Designing a Minibinder for Flagellar FliJ

How does a small protein grip a helical surface where oily and polar side chains lie side by side? The site on the flagellar protein FliJ mixes aromatic rings and leucines with glutamines and charged groups. Covering a nonpolar group frees water, while covering a polar one costs energy unless a new partner is supplied.

The target sequence is: MKPRSERLKVVLDLEQRKEDEALDVMNKARQQLQHHQQQLDSLRQYQADYRNQMRQGQQGVVSVSRLQGWQAFIAQLDQAILAEEKQAQRAAVSFEKAREAWRAAYERKQGMVRHIEACRAQEQRDQDKREQKALDEAANRIHARRRLN

The starting binder, 78 residues long, is: SMDPFEILAKIFDLLNKAKAIKEDEDKDEEDEEEAEELLEEIEELVEELEKDEEVRKEYKGHFTLIKYMLEQIEKLSQ

Computed backbone of the complex, before any changes:
Amino acid sequence: MKPRSERLKVVLDLEQRKEDEALDVMNKARQQLQHHQQQLDSLRQYQADYRNQMRQGQQGVVSVSRLQGWQAFIAQLDQAILAEEKQAQRAAVSFEKAREAWRAAYERKQGMVRHIEACRAQEQRDQDKREQKALDEAANRIHARRRLN
Amino acid sequence: SMDPFEILAKIFDLLNKAKAIKEDEDKDEEDEEEAEELLEEIEELVEELEKDEEVRKEYKGHFTLIKYMLEQIEKLSQ
């Protein structure tokens, strides 16, 4: 019969697979969050650039039509930023949930690692006791034979 | 020569129309075909504007917003 620590390796393998799966989900959620944050940063940077362009382009006389066109574009950009802010927030929530799921799987796996280590330590102590007992018994038989002969 | 500002205004009008079609839960196959025709027209106009390096530099943010809106419309098709 295999030692308990070796039999428990099957359970450890299962817990390791669960942690690996949770890590993969977390990494994918992190990539989605990073994507939305990068798009949001780009849109915000161009929002600032466009406000500067509109101010500089309007230093002279401009038509009402052209002014309205720039203002409509800025409004469109503001709407895109608002939408992307919502997407980034949703991605952040999804990442936090995935991170907590990974943390739970990691802690379960680490608990099994510690349990297996404790089993191995006890198994080694038991083996050491058996070996010492056998050595003591062999020595006693040698001494007992010498006294009778 | 065409005014880049007017071409960009046309592109955003087409983008808003295509997005509205894609967002419509009641859209049919004819609506989907119209949206695809709008997207083809947008691509043609963008390609024409991108030929001019000065336009690309001056309107860099407009192209960024166009790319963003095209990505959002693509997600609605999934």

At the outset, the binder's first helix lays Phe5 and Phe12 against the target between Arg66 and Phe73. Its third helix supplies most of the other contacts, from Tyr59 to Glu71. All structures and binding effects described here come from computation, not from measurement. Each step changes the binder and is compared with the reference, the best design so far.

1. Q: Choose one label for lysine 60 to arginine: beneficial, detrimental, or neutral. A: Neutral, by prediction, so the reference stands. Lys60, in the third helix, rests against target Tyr46, whereas arginine finds no lasting partner. Binder His62 also loses its backbone hydrogen bond to target Tyr50, so neither contact appears essential.

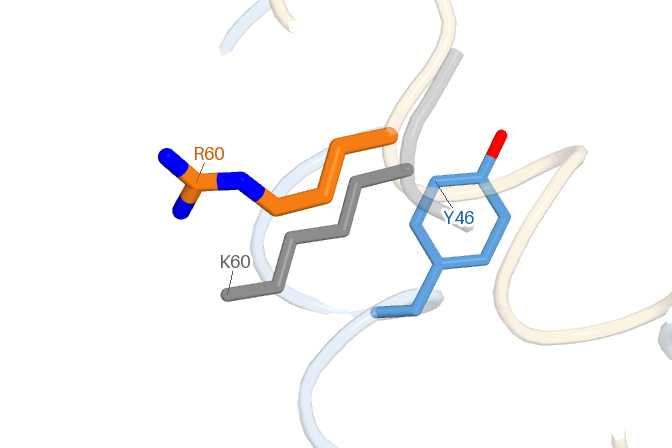
Lysine 60 to arginine beside target Tyr46, with the old side chain gray, the new one orange and target residues blue. Dashes in these pictures mark polar contacts in a single prediction; the description keeps to bonds found in a majority of the models.

2. Q: Is lysine 17 to glutamate, with glutamate 74 to aspartate, a gain or a loss for binding, in your view? A: Seemingly neither; the prediction is a wash, and neither is kept. These positions, in the first and third helices, have no steady hold on the target before or after. The same backbone bond from binder His62 disappears, again without evident cost.

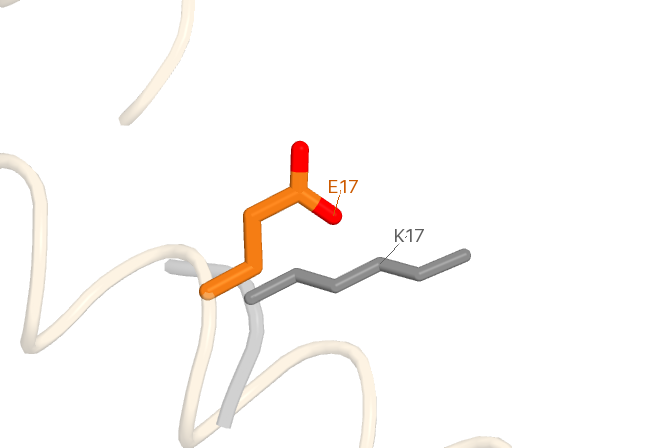
Lysine 17 to glutamate, with no target residue near enough to draw.

3. Q: Is tyrosine 68 to proline likely to strengthen binding? A: No, it is predicted to weaken it greatly, and tyrosine stays. From the third helix, Tyr68 lies against target Gln39, Leu43, Ala80 and Glu84, hydrogen bonding to the last. The variant cannot be placed reliably on the target. Proline removes the ring and lacks the backbone NH that a helix needs, and either could be responsible.

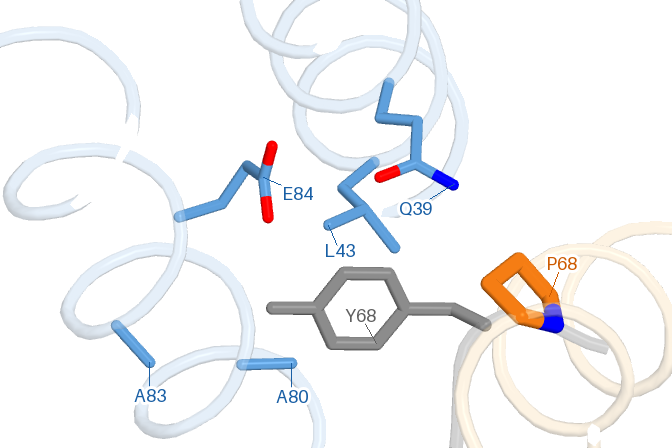
Tyrosine 68 to proline, overlaid on the reference pose, with target Gln39, Leu43, Ala80 and Glu84.

4. Q: How would glutamate 58 to aspartate change the interaction with the target? A: It likely wouldn't change predicted binding, and the reference holds. Both acids only graze target Gln53 from the third helix, so shortening the side chain presumably gives up little.

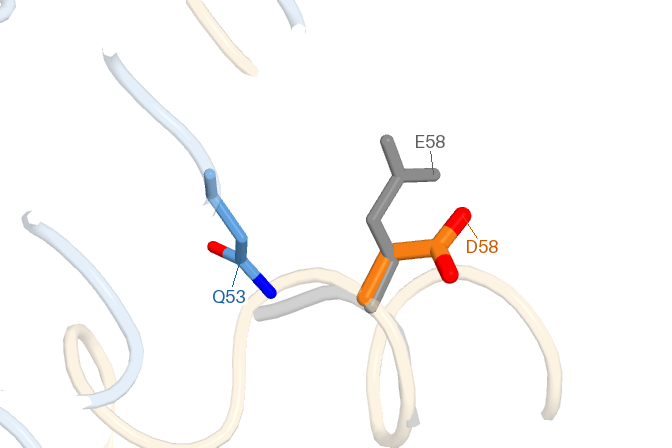
Glutamate 58 to aspartate near target Gln53.

5. Q: Which label fits alanine 9 to threonine plus glutamate 58 to arginine: beneficial, detrimental, or neutral? A: Beneficial, as computed, and both enter the reference. Position 9, in the first helix, has no steady target partner either way. Arg58 gives up the faint touch on target Gln53, and binder His62 loses its backbone bond to target Tyr50. The contacts do not explain the gain, and neither change can claim it alone.

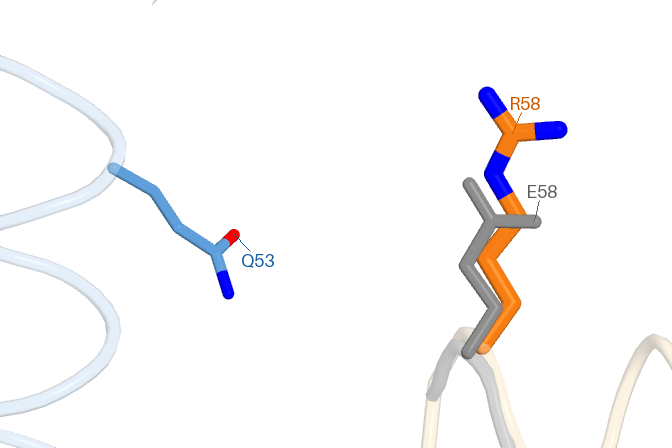
Glutamate 58 to arginine near target Gln53.

6. Q: Would you call phenylalanine 5 to tyrosine, with leucine 65 to lysine, a gain or a loss? A: Seemingly a large loss in predicted binding, and both are dropped. Phe5 normally covers target Arg66, Gly69 and Trp70, while Leu65, in the third helix, nestles against target Phe73, Gln76 and Leu77. No dependable binding arrangement emerges for the variant. Burying a charge in that largely oily patch is a plausible cause, though the added hydroxyl at position 5 may contribute.

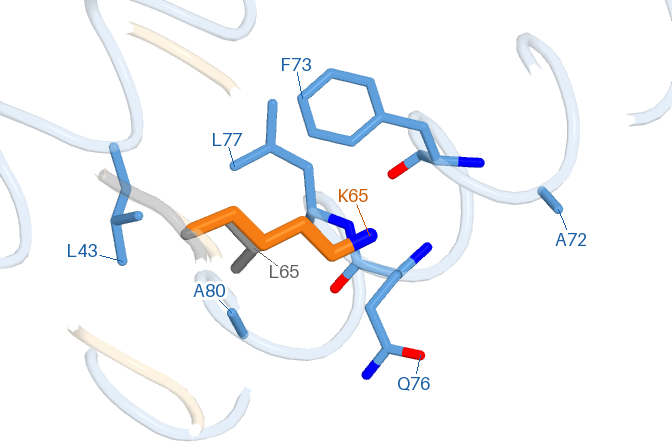
Leucine 65 to lysine, overlaid on the reference pose, with target Phe73, Gln76 and Leu77.

7. Q: Is arginine 58 to glutamate, with histidine 62 to glutamine, likely to strengthen binding? A: No, the pair is expected to weaken it and is set aside. Position 58 has no steady contact in either form. His62, in the third helix, fits against target Tyr50, Trp70 and Phe73 and hydrogen bonds to that tyrosine, while glutamine keeps only Phe73. Suspicion falls on the lost ring, although this step cannot separate the changes.

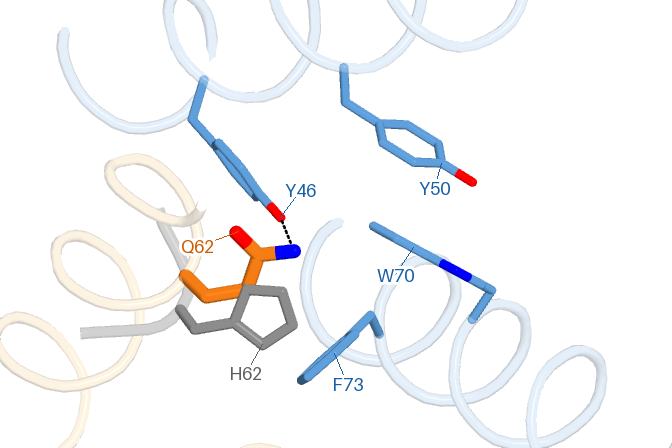
Histidine 62 to glutamine among target Tyr46, Tyr50, Trp70 and Phe73.

8. Q: How would tyrosine 68 to aspartate change the interaction? A: It would weaken it sharply, by prediction, so tyrosine remains. The ring spans target Gln39, Leu43 and Ala80 and bonds to Glu84, whereas the variant has no trustworthy placement. Aspartate is probably too short to cover that surface, and its charge may repel the target's glutamate.

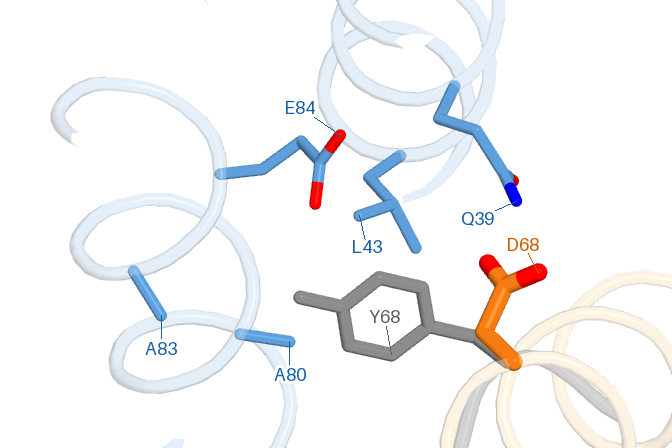
Tyrosine 68 to aspartate, overlaid on the reference pose, with target Leu43, Ala80 and Glu84.

9. Q: Choose a label for glycine 61 to alanine with leucine 65 to glutamate: beneficial, detrimental, or neutral. A: Strongly detrimental in the model, and neither is kept. Gly61, in the third helix, just brushes target Tyr46 and Phe73, and Leu65 sits on target Phe73, Gln76 and Leu77. How the variant would dock is uncertain. Both charges at position 65 now accompany large losses, suggesting a need for a nonpolar residue, but each comes with a second change.

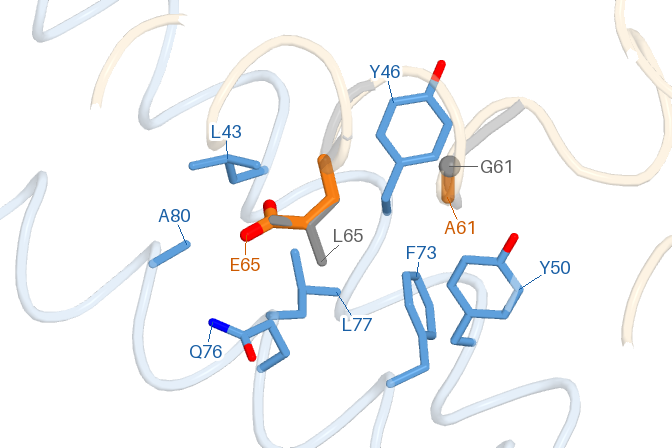
Leucine 65 to glutamate and glycine 61 to alanine, overlaid on the reference pose, with target Tyr46, Phe73 and Leu77.

10. Q: Would you kindly tell me whether histidine 62 to glutamine, alone, is a gain or a loss? A: Seemingly a loss in computed binding, so histidine stays. Glutamine touches target Tyr46 and Phe73 but gives up Trp70 and Tyr50, including the hydrogen bond. This change is therefore enough to hurt by itself, perhaps because a flat ring fits among aromatic neighbours better than a flexible amide does.

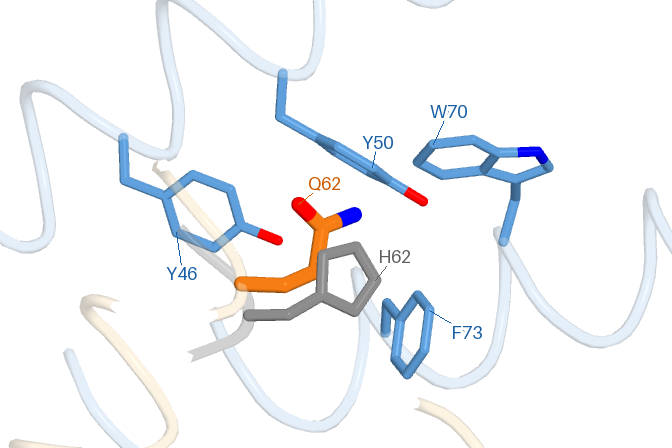
Histidine 62 to glutamine, with target Tyr46, Tyr50, Trp70 and Phe73.

11. Q: Is tyrosine 68 to tryptophan likely to strengthen binding? A: Yes, the prediction says so, and Trp68 joins the reference. Tryptophan keeps the contacts with target Gln39, Leu43 and Ala80, retains the hydrogen bond to Glu84, and also reaches Ala83. Small alanines plausibly leave room for the broader indole, whose NH can donate a hydrogen bond as the hydroxyl does.

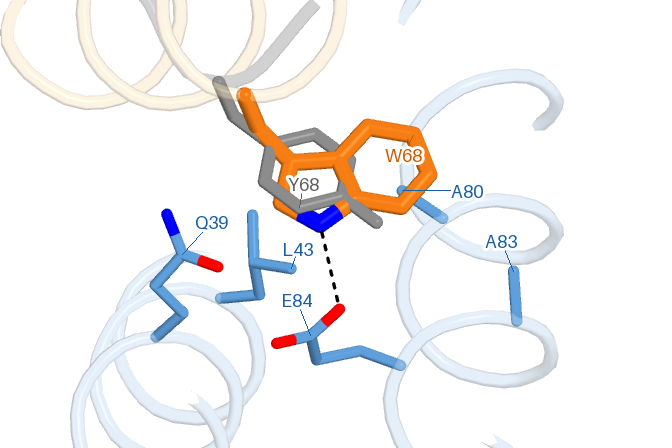
Tyrosine 68 to tryptophan against target Gln39, Leu43, Ala80, Ala83 and Glu84.

12. Q: How would lysine 19 to glutamine, with threonine 64 to phenylalanine, change the interaction? A: It would strengthen it, as modelled, and both are carried forward. Position 19, in the first helix, makes no steady contact either way. In the third helix, Thr64 meets only target Tyr46, but phenylalanine extends over Gln39, Ser42 and Leu43 too. Binder Trp68 settles against target Glu84, while binder Glu71 loses its hydrogen bond to target Gln39. Wider coverage by the ring is the likelier explanation, though it is not tested alone.

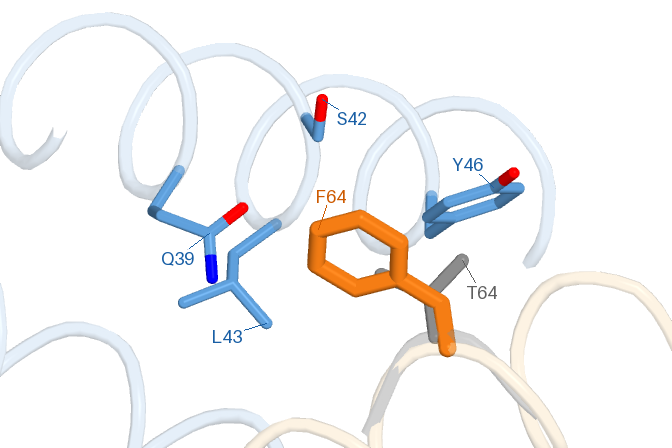
Threonine 64 to phenylalanine against target Gln39, Ser42, Leu43 and Tyr46.

13. Q: Is glutamate 43 to tyrosine, with arginine 56 to methionine, beneficial, detrimental, or neutral? A: Neutral in the prediction, leaving the reference as it is. These binder positions, in the second and third helices, engage the target neither before nor after. Extra nonpolar surface presumably earns nothing without a partner to cover.

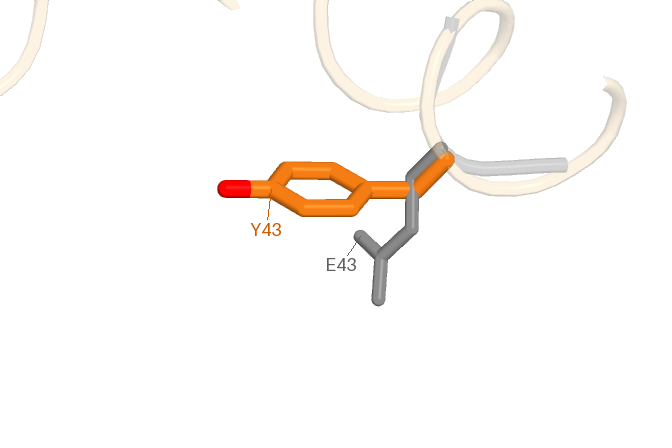
Glutamate 43 to tyrosine, with no target residue within drawing distance.

14. Q: In your view, is glycine 61 to phenylalanine a gain or a loss? A: Seemingly a heavy loss in predicted binding, and glycine stays. Where glycine skims target Tyr46 and Phe73, the ring presses on Tyr46, Asp49 and Tyr50. Meanwhile binder Lys60, His62 and Phe64 lose their contacts with target Tyr46, Trp70 and Gln39, respectively. The bulk appears to act as a wedge, making its own contacts at its neighbours' expense.

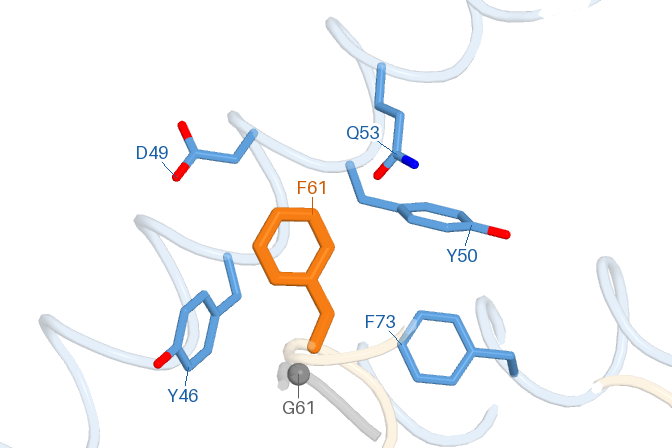
Glycine 61 to phenylalanine, with target Tyr46, Asp49, Tyr50 and Phe73.

15. Q: Is phenylalanine 64 to threonine, with tryptophan 68 to tyrosine, likely to strengthen binding? A: No, computed binding is far weaker, and the reference stands. Thr64 keeps only target Tyr46. Tyr68 regains target Gln39 and still bonds to Glu84, but no longer lies against Ala83 or Glu84. Binder Glu71 recovers its bond to target Gln39, evidently too little compensation. Since binder Gln19 is still present, the loss points to the value of Phe64 and Trp68 as a pair.

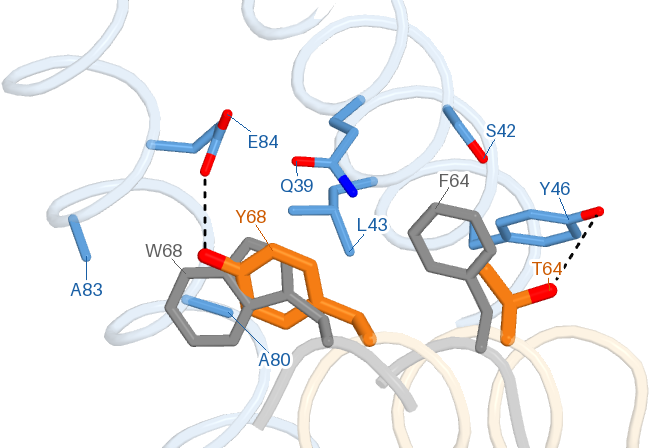
Tryptophan 68 to tyrosine and phenylalanine 64 to threonine, with target Gln39, Leu43, Tyr46, Ala83 and Glu84.

16. Q: How would lysine 67 to tyrosine change the interaction? A: It likely wouldn't, according to the model, and lysine is retained. Neither side chain holds on to the target. A helix turns about 100 degrees per residue, so even the neighbour of binder Trp68 can miss the interface.

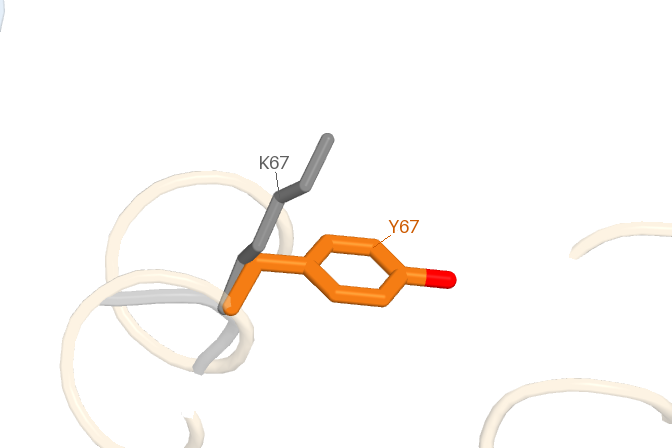
Lysine 67 to tyrosine, with no target residue close enough to show.

17. Q: Choose one label for phenylalanine 5 to methionine with lysine 75 to arginine: beneficial, detrimental, or neutral. A: Neutral, as computed, and neither is adopted. Methionine keeps target Gly69 but lets go of Arg66 and Trp70. In the third helix, position 75 trades a glancing touch on target His36 for a hydrogen bond to Gln87, and binder Trp68 picks up target Gln39. Gains and losses may cancel, or each may be small.

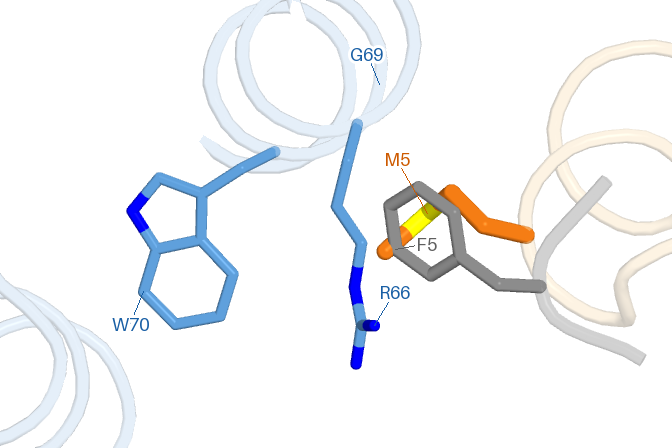
Phenylalanine 5 to methionine beside target Arg66, Gly69 and Trp70.

18. Q: Would you judge tyrosine 59 to tryptophan, with phenylalanine 64 to tryptophan, a gain or a loss? A: Seemingly a large loss in modelled binding, so both are discarded. Position 59, in the third helix, loses target Trp70, while Trp64 meets the same residues as phenylalanine. Binder Asp3, Asn16 and Lys60 lose their links to target Arg66, Gln76 and Tyr46, respectively. Binder Asp3 and Phe5 now reach target Ser65, and binder Leu8 meets target Gly69. The larger rings may shift the whole binder, but either could be to blame.

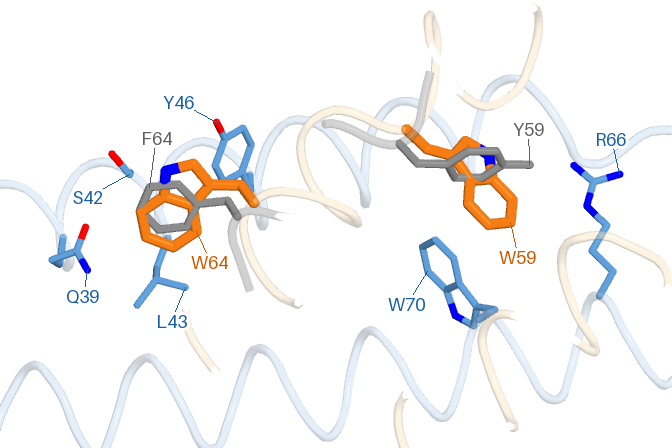
Phenylalanine 64 and tyrosine 59 each changed to tryptophan, with target Gln39, Leu43, Tyr46 and Trp70.

19. Q: Is asparagine 16 to alanine likely to strengthen binding? A: No, it is predicted to be neutral, and asparagine stays. Alanine removes a hydrogen bond from the first helix to target Gln76 and makes no contact in its place. Water may satisfy those amides about as well as they satisfy each other.

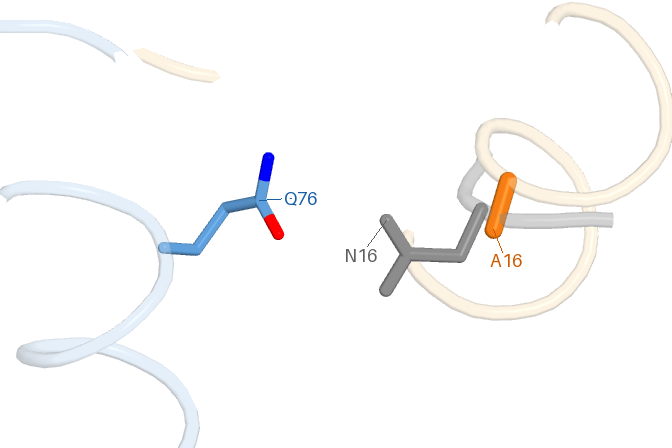
Asparagine 16 to alanine near target Gln76.

The best design overall is the reference set at step 12: SMDPFEILTKIFDLLNKAQAIKEDEDKDEEDEEEAEELLEEIEELVEELEKDEEVRKRYKGHFFLIKWMLEQIEKLSQ

It carries alanine 9 to threonine, lysine 19 to glutamine, glutamate 58 to arginine, threonine 64 to phenylalanine and tyrosine 68 to tryptophan. It is predicted to bind far better than the starting design, and its interface is modelled with confidence.

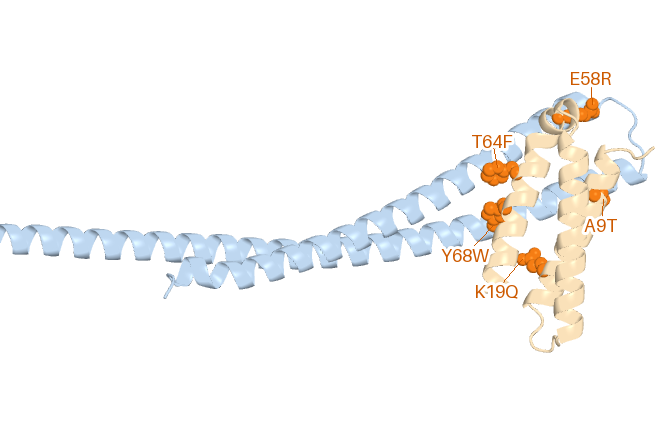
The final complex, with the target pale blue, the binder pale orange and the side chains that differ from the start as orange spheres.

What, then, does FliJ want from a binder? The predictions favor an interface carried by the third helix. At position 68 they favor tryptophan, a broad ring that covers target Leu43, Ala80 and Ala83 while hydrogen bonding to Glu84. Alongside it they favor phenylalanine at 64, spanning target Gln39, Ser42, Leu43 and Tyr46, and histidine at 62, against target Trp70 and Phe73. Position 61 is best left as glycine and, on evidence from paired changes, 65 as a nonpolar leucine. Binder Phe5, Phe12 and Tyr59 add aromatic contacts, and binder Asp3 forms a salt bridge with target Arg66, though none is tested alone.

The predictions argue against proline or aspartate at 68, glutamine at 62, a bulky ring at 61, tryptophans at 59 and 64 together, and probably any charge at 65. Changes away from the interface mostly make little difference, and a larger side chain seems to help where the target has room for it without displacing the rest of the binder.